Q: The target is an ankyrin from Tuberaceae, possibly one domain of it: MGRIGALKILLERPDIDVNVENQKQESPLQHLLGKGDEATLRALLQDKRVDVNRPSKNGRAPIHEAIRRNRTIILGMLMEDSRINVNSVGHGGWAPLHLAIRMRNDKAFHMALEHPDINVNAQDESGQTPLHFAVRWEVAHMLVALVKRRDVKFDLTNIFGRTAFKYAVESGQVELAQLFPPDAGRV

The starting nanobody, numbered sequentially along its chain, is: QVQLVESGGGLVQAGGSLRLSCAASGRSFIIYEMGWFRQAPGKERDIVAAILIKTGSTYYADSVKGRFTISRDNAKNTVYLQMNSLKPEDTAVYYCNAPYEDLDDYITLSSWGQGTQVTVSS

The two are predicted to dock like this:
């Protein structure tokens, strides 16, 4: 009866605050995520009192931290949890898709993209969508996956008035521009 | 953290010219686009002009095309807005914006300057 057993005993108490922060302003979920302790985190997630969206003092929600640290199994646990906000925004207004693209995290990208509640058109603080991110950081295979989505919008502009396609052309990224469907965001 | 400092505003008669500048400073950052916005009293902040830092490709709002020119000096992380044939309706606070990548944290942030007043009298 190791760490998981001790956790289960503590969770039997109805009066315990399962989200109490340590001196670093980390909830138990954030702490276990940081350590990569999958087994203990899985046991913690069974408790309905756990706040699966509670950001750390750095403003990062658990889903962002799992992507940033490449904690793929923990990310899967979070994505399957009915309490998760898969569209949580962090620093710079980044949604999980933005972060997955910037980090070139293929598993996180596809896990997020396949989630039924994902917003593939989330705009960061500068109006940048996941399409803009894929062009900016030249991630052709993620761009291809995004343009195939039936719910992707090609007409969204950043704060400077550029669609992702227009940004690709005007930044000289001809090969990426050719991956867009005909007439997608060409205005 | 990146700081943007606008300068070059002032009072000018209609038909006159002003040149605004916006200098970006800070540590460990990359800027991809910069632009000028303006906000007249009681109005929302509107895009005026923008430039892609790498290629120099420009964008202009219809209301300023042919009168305003945005340009860049990449060595100084500075953009300029040359404003010619000024009209009273150009009166506003002009703001610079430069989304930047913070190379220490690998995150893109949006930075705004404090603004510079342009007043065009008839």
């Amino acid at each position: 009866m190791g760490r998981i057993g001790a956790l289960k005993i503590l969770l039997e108490r109805p009066d315990i605050d399962v989200n109490v922060e340590n001196q670093k302003q980390e909830s138990p979920l954030q702490h276990l995520l940081g350590k990569g302790d999958e087994a203990t985190l899985r046991a913690l997630l069974q408790d309905k009192r756990v706040d699966v969206n509670r950001p750390s003092k750095n403003g990062r929600a658990p889903i962002h931290e799992a992507i940033r640290r490449n904690r793929t199994i923990i990310l899967g646990m979070l994505m399957e949890d009915s309490r998760i906000n898969v569209n949580s925004v962090g620093h710079g207004g980044w949604a999980p898709l933005h972060l997955a693209i910037r980090m070139r995290n293929d598993k996180a990208f596809h896990m997020a993209l396949e989630h039924p509640d994902i917003n593939v058109n989330a705009q960061d603080e500068s109006g940048q969508t996941p399409l803009h991110f894929a062009v900016r950081w030249e991630v052709a295979h993620m761009l291809v996956a995004l343009v195939k989505r039936r719910d992707v919008k090609f007409d969204l502009t950043n704060i400077f008035g550029r669609t992702a396609f227009k940004y690709a052309v005007e930044s000289g990224q001809v090969e990426l521009a050719q991956l867009f469907p005909p007439d997608a965001g060409r205005v | 953290q990146v700081q943007l400092v606008e300068s070059g505003g002032g009072l000018v008669q209609a038909g006159g010219s002003l040149r605004l500048s916006c200098a970006a400073s800070g540590r460990s950052f990359i800027i991809y686009e910069m632009g000028w916005f303006r906000q007249a009293p009681g109005k929302e902040r509107d895009i005026v002009a923008a430039i892609l830092i790498k290629t120099g490709s420009t964008y202009y709002a219809d209301s300023v095309k042919g009168r305003f020119t945005i340009s860049r000096d990449n060595a100084k992380n500075t953009v300029y807005l040359q404003m010619n044939s000024l009209k009273p309706e150009d009166t506003a606070v002009y703001y610079c914006n430069a989304p930047y990548e913070d190379l220490d944290d690998y995150i893109t942030l949006s930075s705004w300057g404090q603004g510079t007043q342009v007043t065009v009298s008839s």

A: None of these binders has been made or assayed, so every structure and outcome is a prediction.

Q: What does P99T in CDR3 do?

A: It is superior by the score and becomes the parent, the design to beat. Proline rests against the target's S126 and F160. Threonine leaves F160 but hydrogen bonds to S126, which proline's side chain cannot do. That bond probably helps, as may a new one from the binder's T108 backbone to target W94.

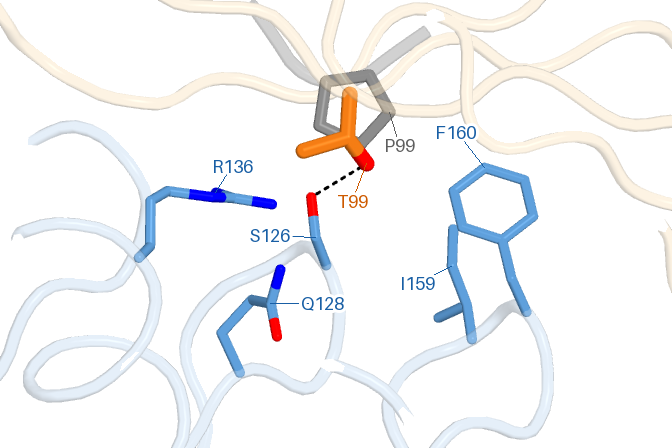
P99T near S126 and F160, with the old side chain gray, the new one orange and target residues blue. Here and below, any dashes link polar atoms that lie close in one sampled model; the text counts only contacts that most of the models share.

Q: Next is I107V, also in CDR3.

A: The score is about level, so the parent stays. Valine is one carbon shorter, yet still reaches the rings of the target's H91 and W94.

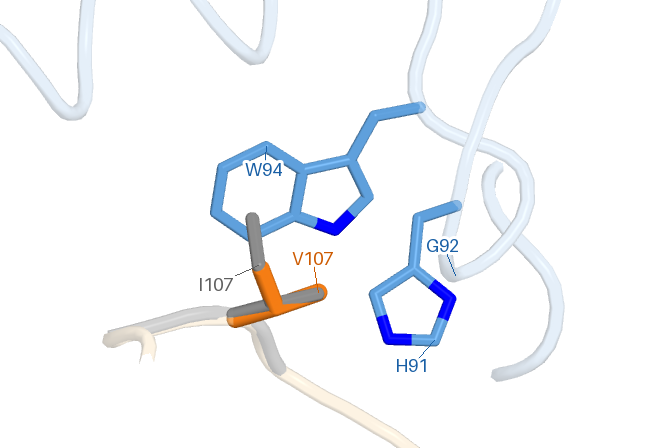
I107V beside target H91 and W94.

Q: And Y32R in CDR1?

A: That is inferior by the score and is dropped. Tyrosine lies against the target's R136, whereas arginine brings a second positive charge close to it, probably causing repulsion. The binder's E101 also switches its salt bridge from target R102 to R136.

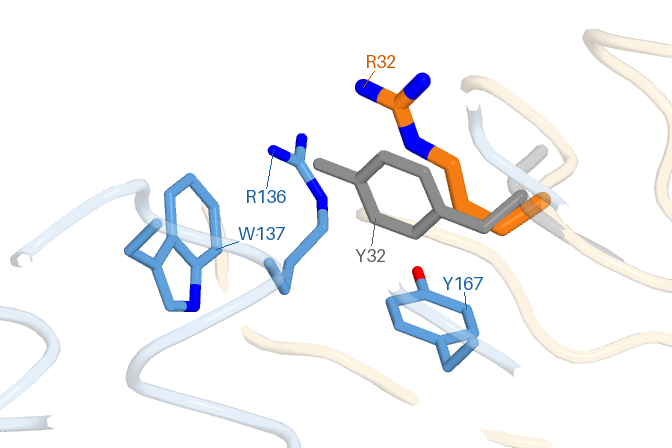
Y32R with target R136 and W137.

Q: How does E33L/Y59T/T108N fare?

A: By the score it is far inferior. In the parent, CDR1's E33 bonds to the target's N158 and R162, CDR2's Y59 grazes F160, and CDR3's T108 holds W94. The variant cannot be placed reliably on the target, so no single change can be blamed.

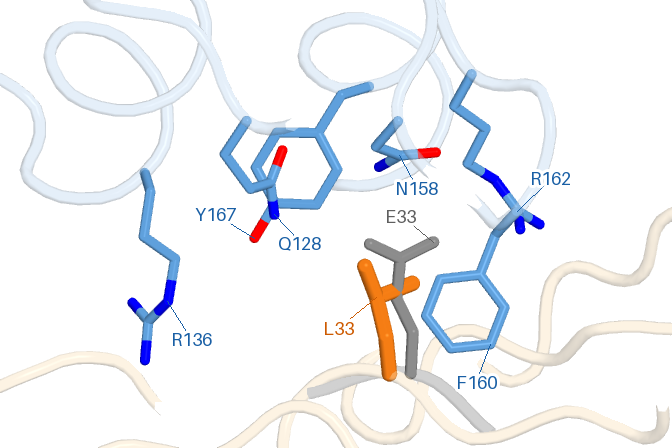
The E33L site with target N158, F160 and R162.

Q: What about Y32W/L109Y/S110H?

A: The trio is inferior by the score. Tryptophan adds target W137 to the R136 contact. In CDR3, residue 109 shifts from target H91 to G92, residue 110 still bonds to E125, and T108 loses its backbone bond to W94. Three larger rings may fit less comfortably, but their effects cannot be separated.

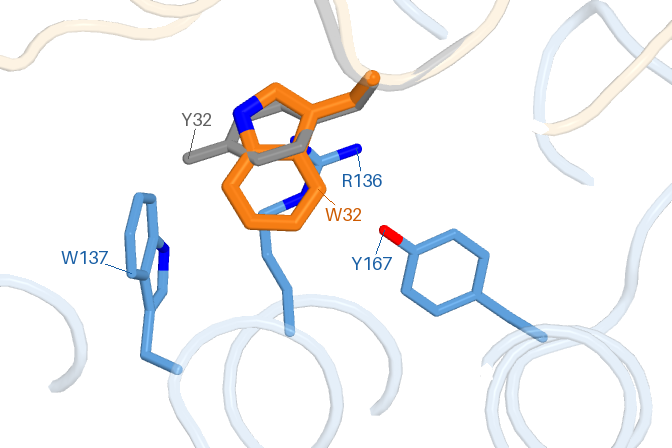
Y32W with target R136 and W137.

Q: The next round is T55S/S57G/L109V.

A: It comes out far inferior by the score. In CDR2, serine 55 preserves threonine's bond to the target's E170 backbone, but glycine 57 has no side chain to meet E170. Valine 109 falls away from target H91, and the binder's E33 loses its bond to N158. Trimming several side chains may cost too much contact.

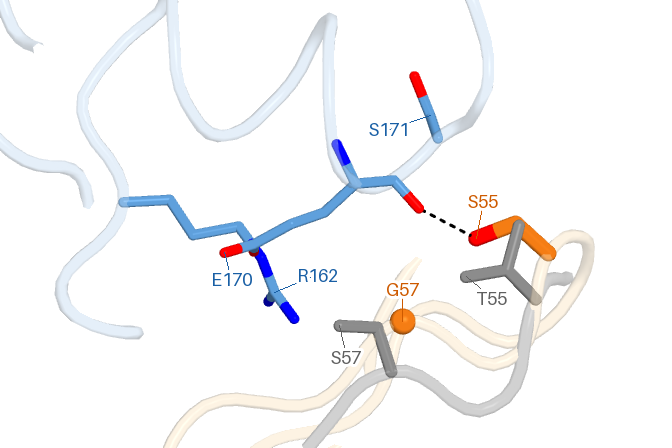
T55S/S57G near target R162, E170 and S171.

Q: And S28N/Y32F/S57A?

A: This set is superior by the score, and all three changes enter the parent. CDR1's residue 28 makes no lasting contact either way. Phenylalanine 32 touches the target's W137 as well as R136. Alanine 57 gives up a hydrogen bond to E170 but still leans on it, retaining its backbone bond to R162. The extra aromatic contact might help, though tryptophan made it too, and no change is isolated.

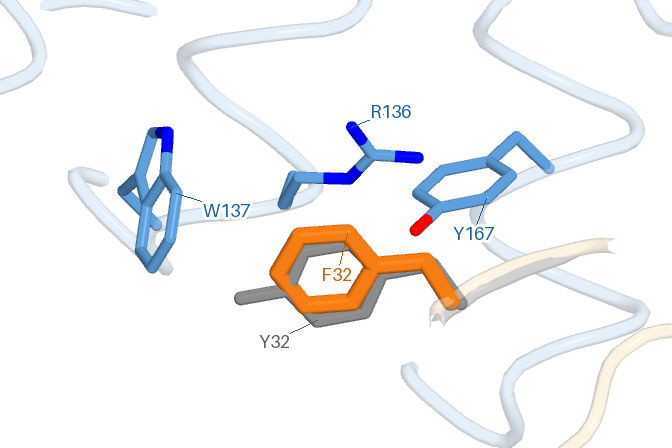
Y32F with target R136 and W137.

Q: What happens with L52H in CDR2?

A: The result is inferior by the score. Leucine nestles among the target's R162, Y167, E170 and S171, while histidine touches only S171. The binder's E33 and A57 also lose their bonds to R162. A flat, polar ring seems a poor substitute for leucine's branched hydrocarbon here.

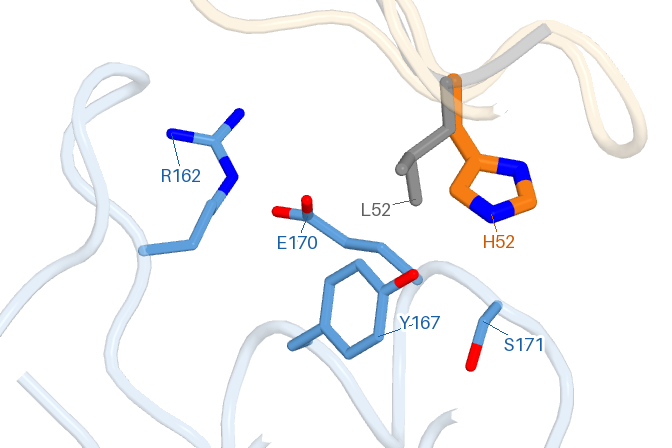
L52H among target R162, Y167, E170 and S171.

Q: How does I107V do on this parent?

A: Again the score hardly moves, and isoleucine stays. Both side chains cover the target's H91 and W94, so the extra carbon appears dispensable.

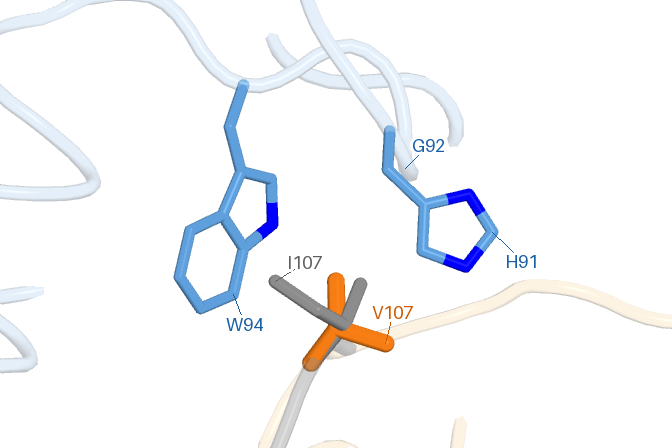
I107V against target H91 and W94.

Q: And Y106L in CDR3?

A: It roughly ties by the score and is not kept. Either residue only brushes the target's W94 and R102, leaving little to gain or lose.

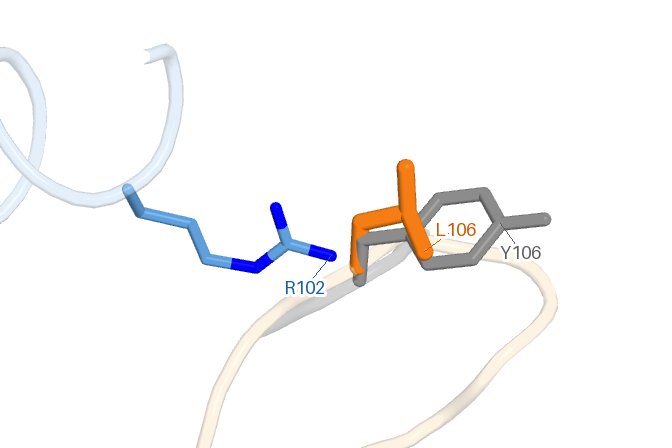
Y106L near target R102.

Q: What comes of T99D?

A: Aspartate is superior by the score and joins the parent. It keeps the hydrogen bond to the target's S126, touches F160 and forms a salt bridge with R136, which the binder's E33 relinquishes. Placing a negative charge here, beside that arginine, is the likely benefit.

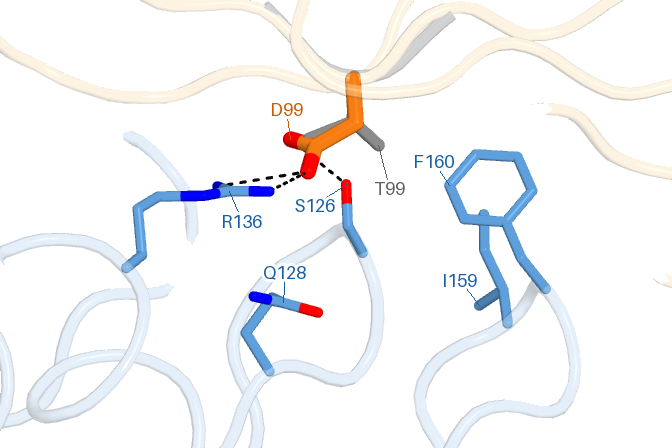
T99D with target S126, R136 and F160.

Q: Then E33I?

A: The score is essentially unchanged, so glutamate remains. Isoleucine forfeits the salt bridge to the target's R162 but lies against F160 and Y167, while the binder's D99 gains a bond to Q128. These gains may offset the lost charge pair.

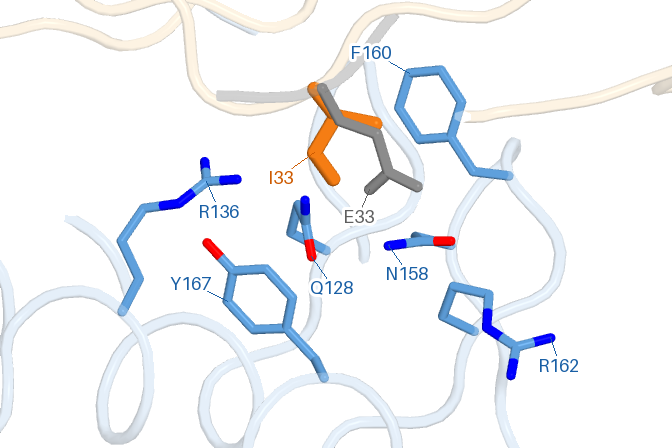
E33I with target F160, R162 and Y167.

Q: What does D99K do?

A: It is far inferior by the score. Lysine bonds to the target's Q128 but loses the S126 bond and the R136 salt bridge. Elsewhere, CDR3 loses contacts with target W94, E125 and W137. A long, positive side chain near R136 plausibly unsettles the loop.

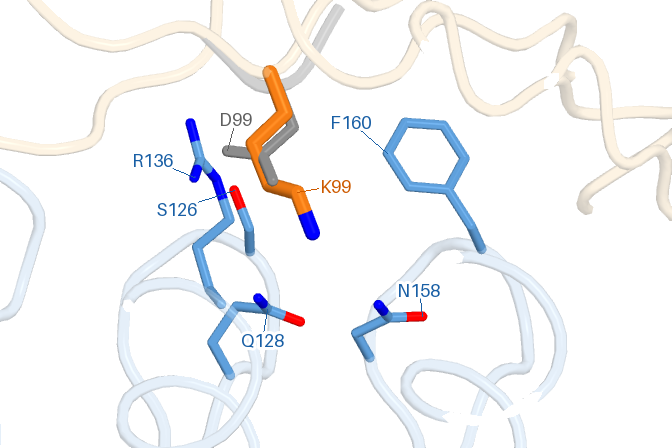
D99K with target S126, Q128 and R136.

Q: Next comes A50I/L52W/Y59V, all in CDR2.

A: Here the score marks the variant as far inferior. The parent's A50 sits against target F160, L52 against R162 and Y167, and Y59 against G161. No dependable pose emerges after the changes. Crowding at 50 and 52 is a possible cause, but remains a guess.

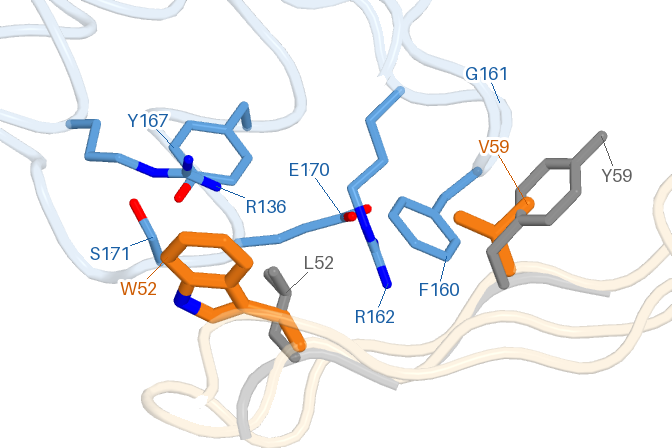
L52W/Y59V laid onto the earlier design's pose, near target G161, R162 and Y167.

Q: How about Y59N alone?

A: It is about even by the score, and tyrosine is retained. Asparagine trades contact with the target's G161 for hydrogen bonds to K166 and the F160 backbone, apparently a fair exchange.

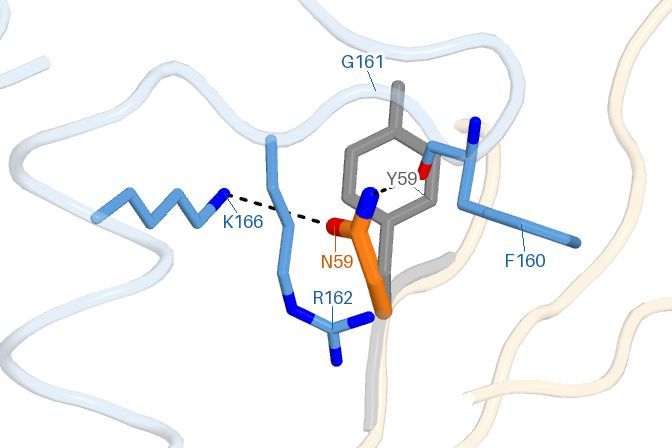
Y59N with target F160, G161 and K166.

Q: And I107A?

A: Alanine is inferior by the score. It still touches the target's H91 but no longer reaches W94, as isoleucine and valine do. That loss probably outweighs new bonds from the binder's D105 to target R60 and H91.

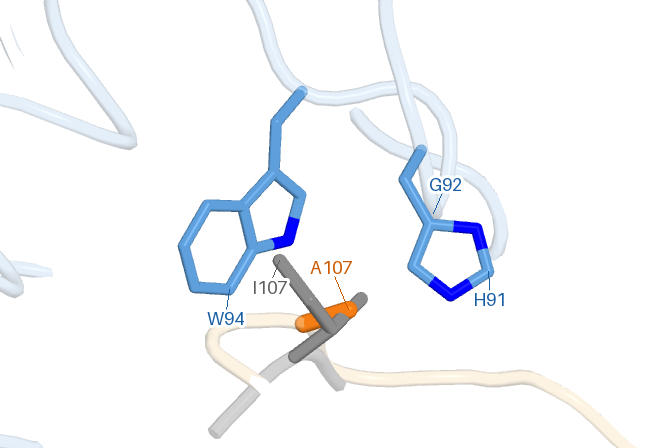
I107A beside target H91 and W94.

Q: What about G35L in CDR1?

A: By the score, leucine is far inferior. Glycine just skims the target's F160, and the variant has no trustworthy placement. There may be no room for a bulky side chain beside that ring.

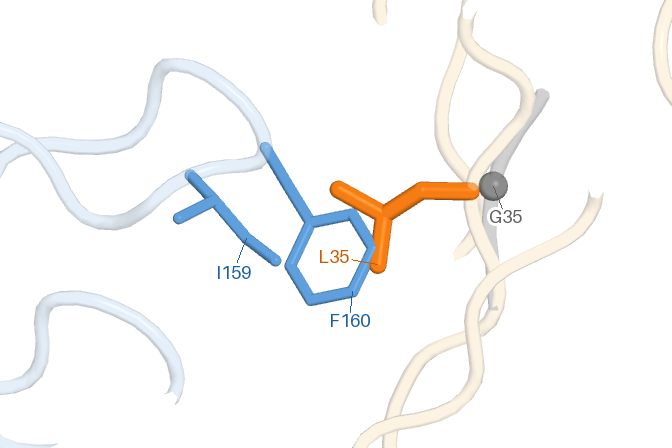
G35L laid onto the earlier design's pose, near target I159 and F160.

Q: And G35S/I51L/Y59S?

A: The combination is far inferior by the score, and the nanobody adopts another pose. Residues 35 and 51 lose their faint contacts with target F160 and R162, while residue 59 moves from G161 to F160. Filling the space at 35 may again matter, though the contacts cannot establish this.

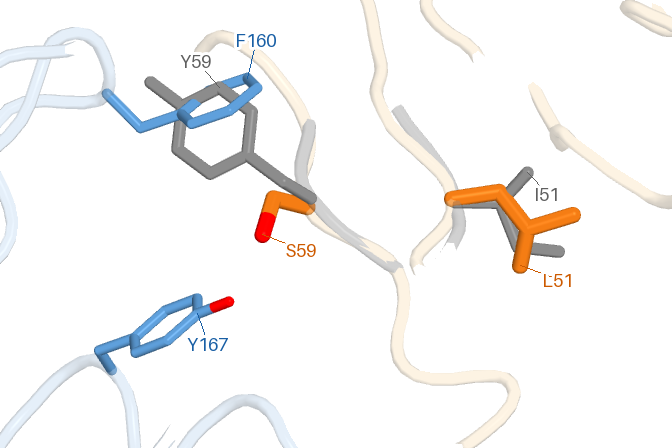
Y59S/I51L near target F160 and Y167, with the old binder laid onto the new pose.

Q: Which design is best overall?

A: The one carrying S28N/Y32F/S57A/P99D. It is far superior to the start by the score, with a confidently predicted interface: QVQLVESGGGLVQAGGSLRLSCAASGRNFIIFEMGWFRQAPGKERDIVAAILIKTGATYYADSVKGRFTISRDNAKNTVYLQMNSLKPEDTAVYYCNADYEDLDDYITLSSWGQGTQVTVSS

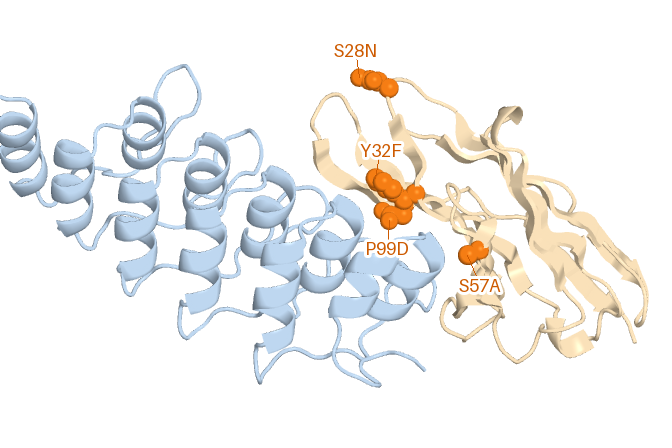
The final complex, target pale blue and binder pale orange, with side chains that differ from the start as orange spheres.

Q: What does this target want from a binder?

A: The predictions favor a snug seat for the target's I159 and F160, built from binder F37, I47, A50 and N97, with glycine at 35. In CDR2 they favor leucine at 52 against target R162 and Y167, with T55 and A57 meeting E170.

Near the target's R136, they favor aspartate at 99, which also bonds to S126, and an aromatic residue at 32, with phenylalanine in the best design. Binder E101 pairs with target R102, and T108 and S110 hold W94 and E125. Position 107 needs a hydrophobic side chain that reaches W94, and valine suffices. There is latitude at 33, 59 and 106, where isoleucine, asparagine and leucine respectively are tolerated.

The predictions argue against positive charge at 32 or 99, histidine at 52, alanine at 107 and bulk at 35.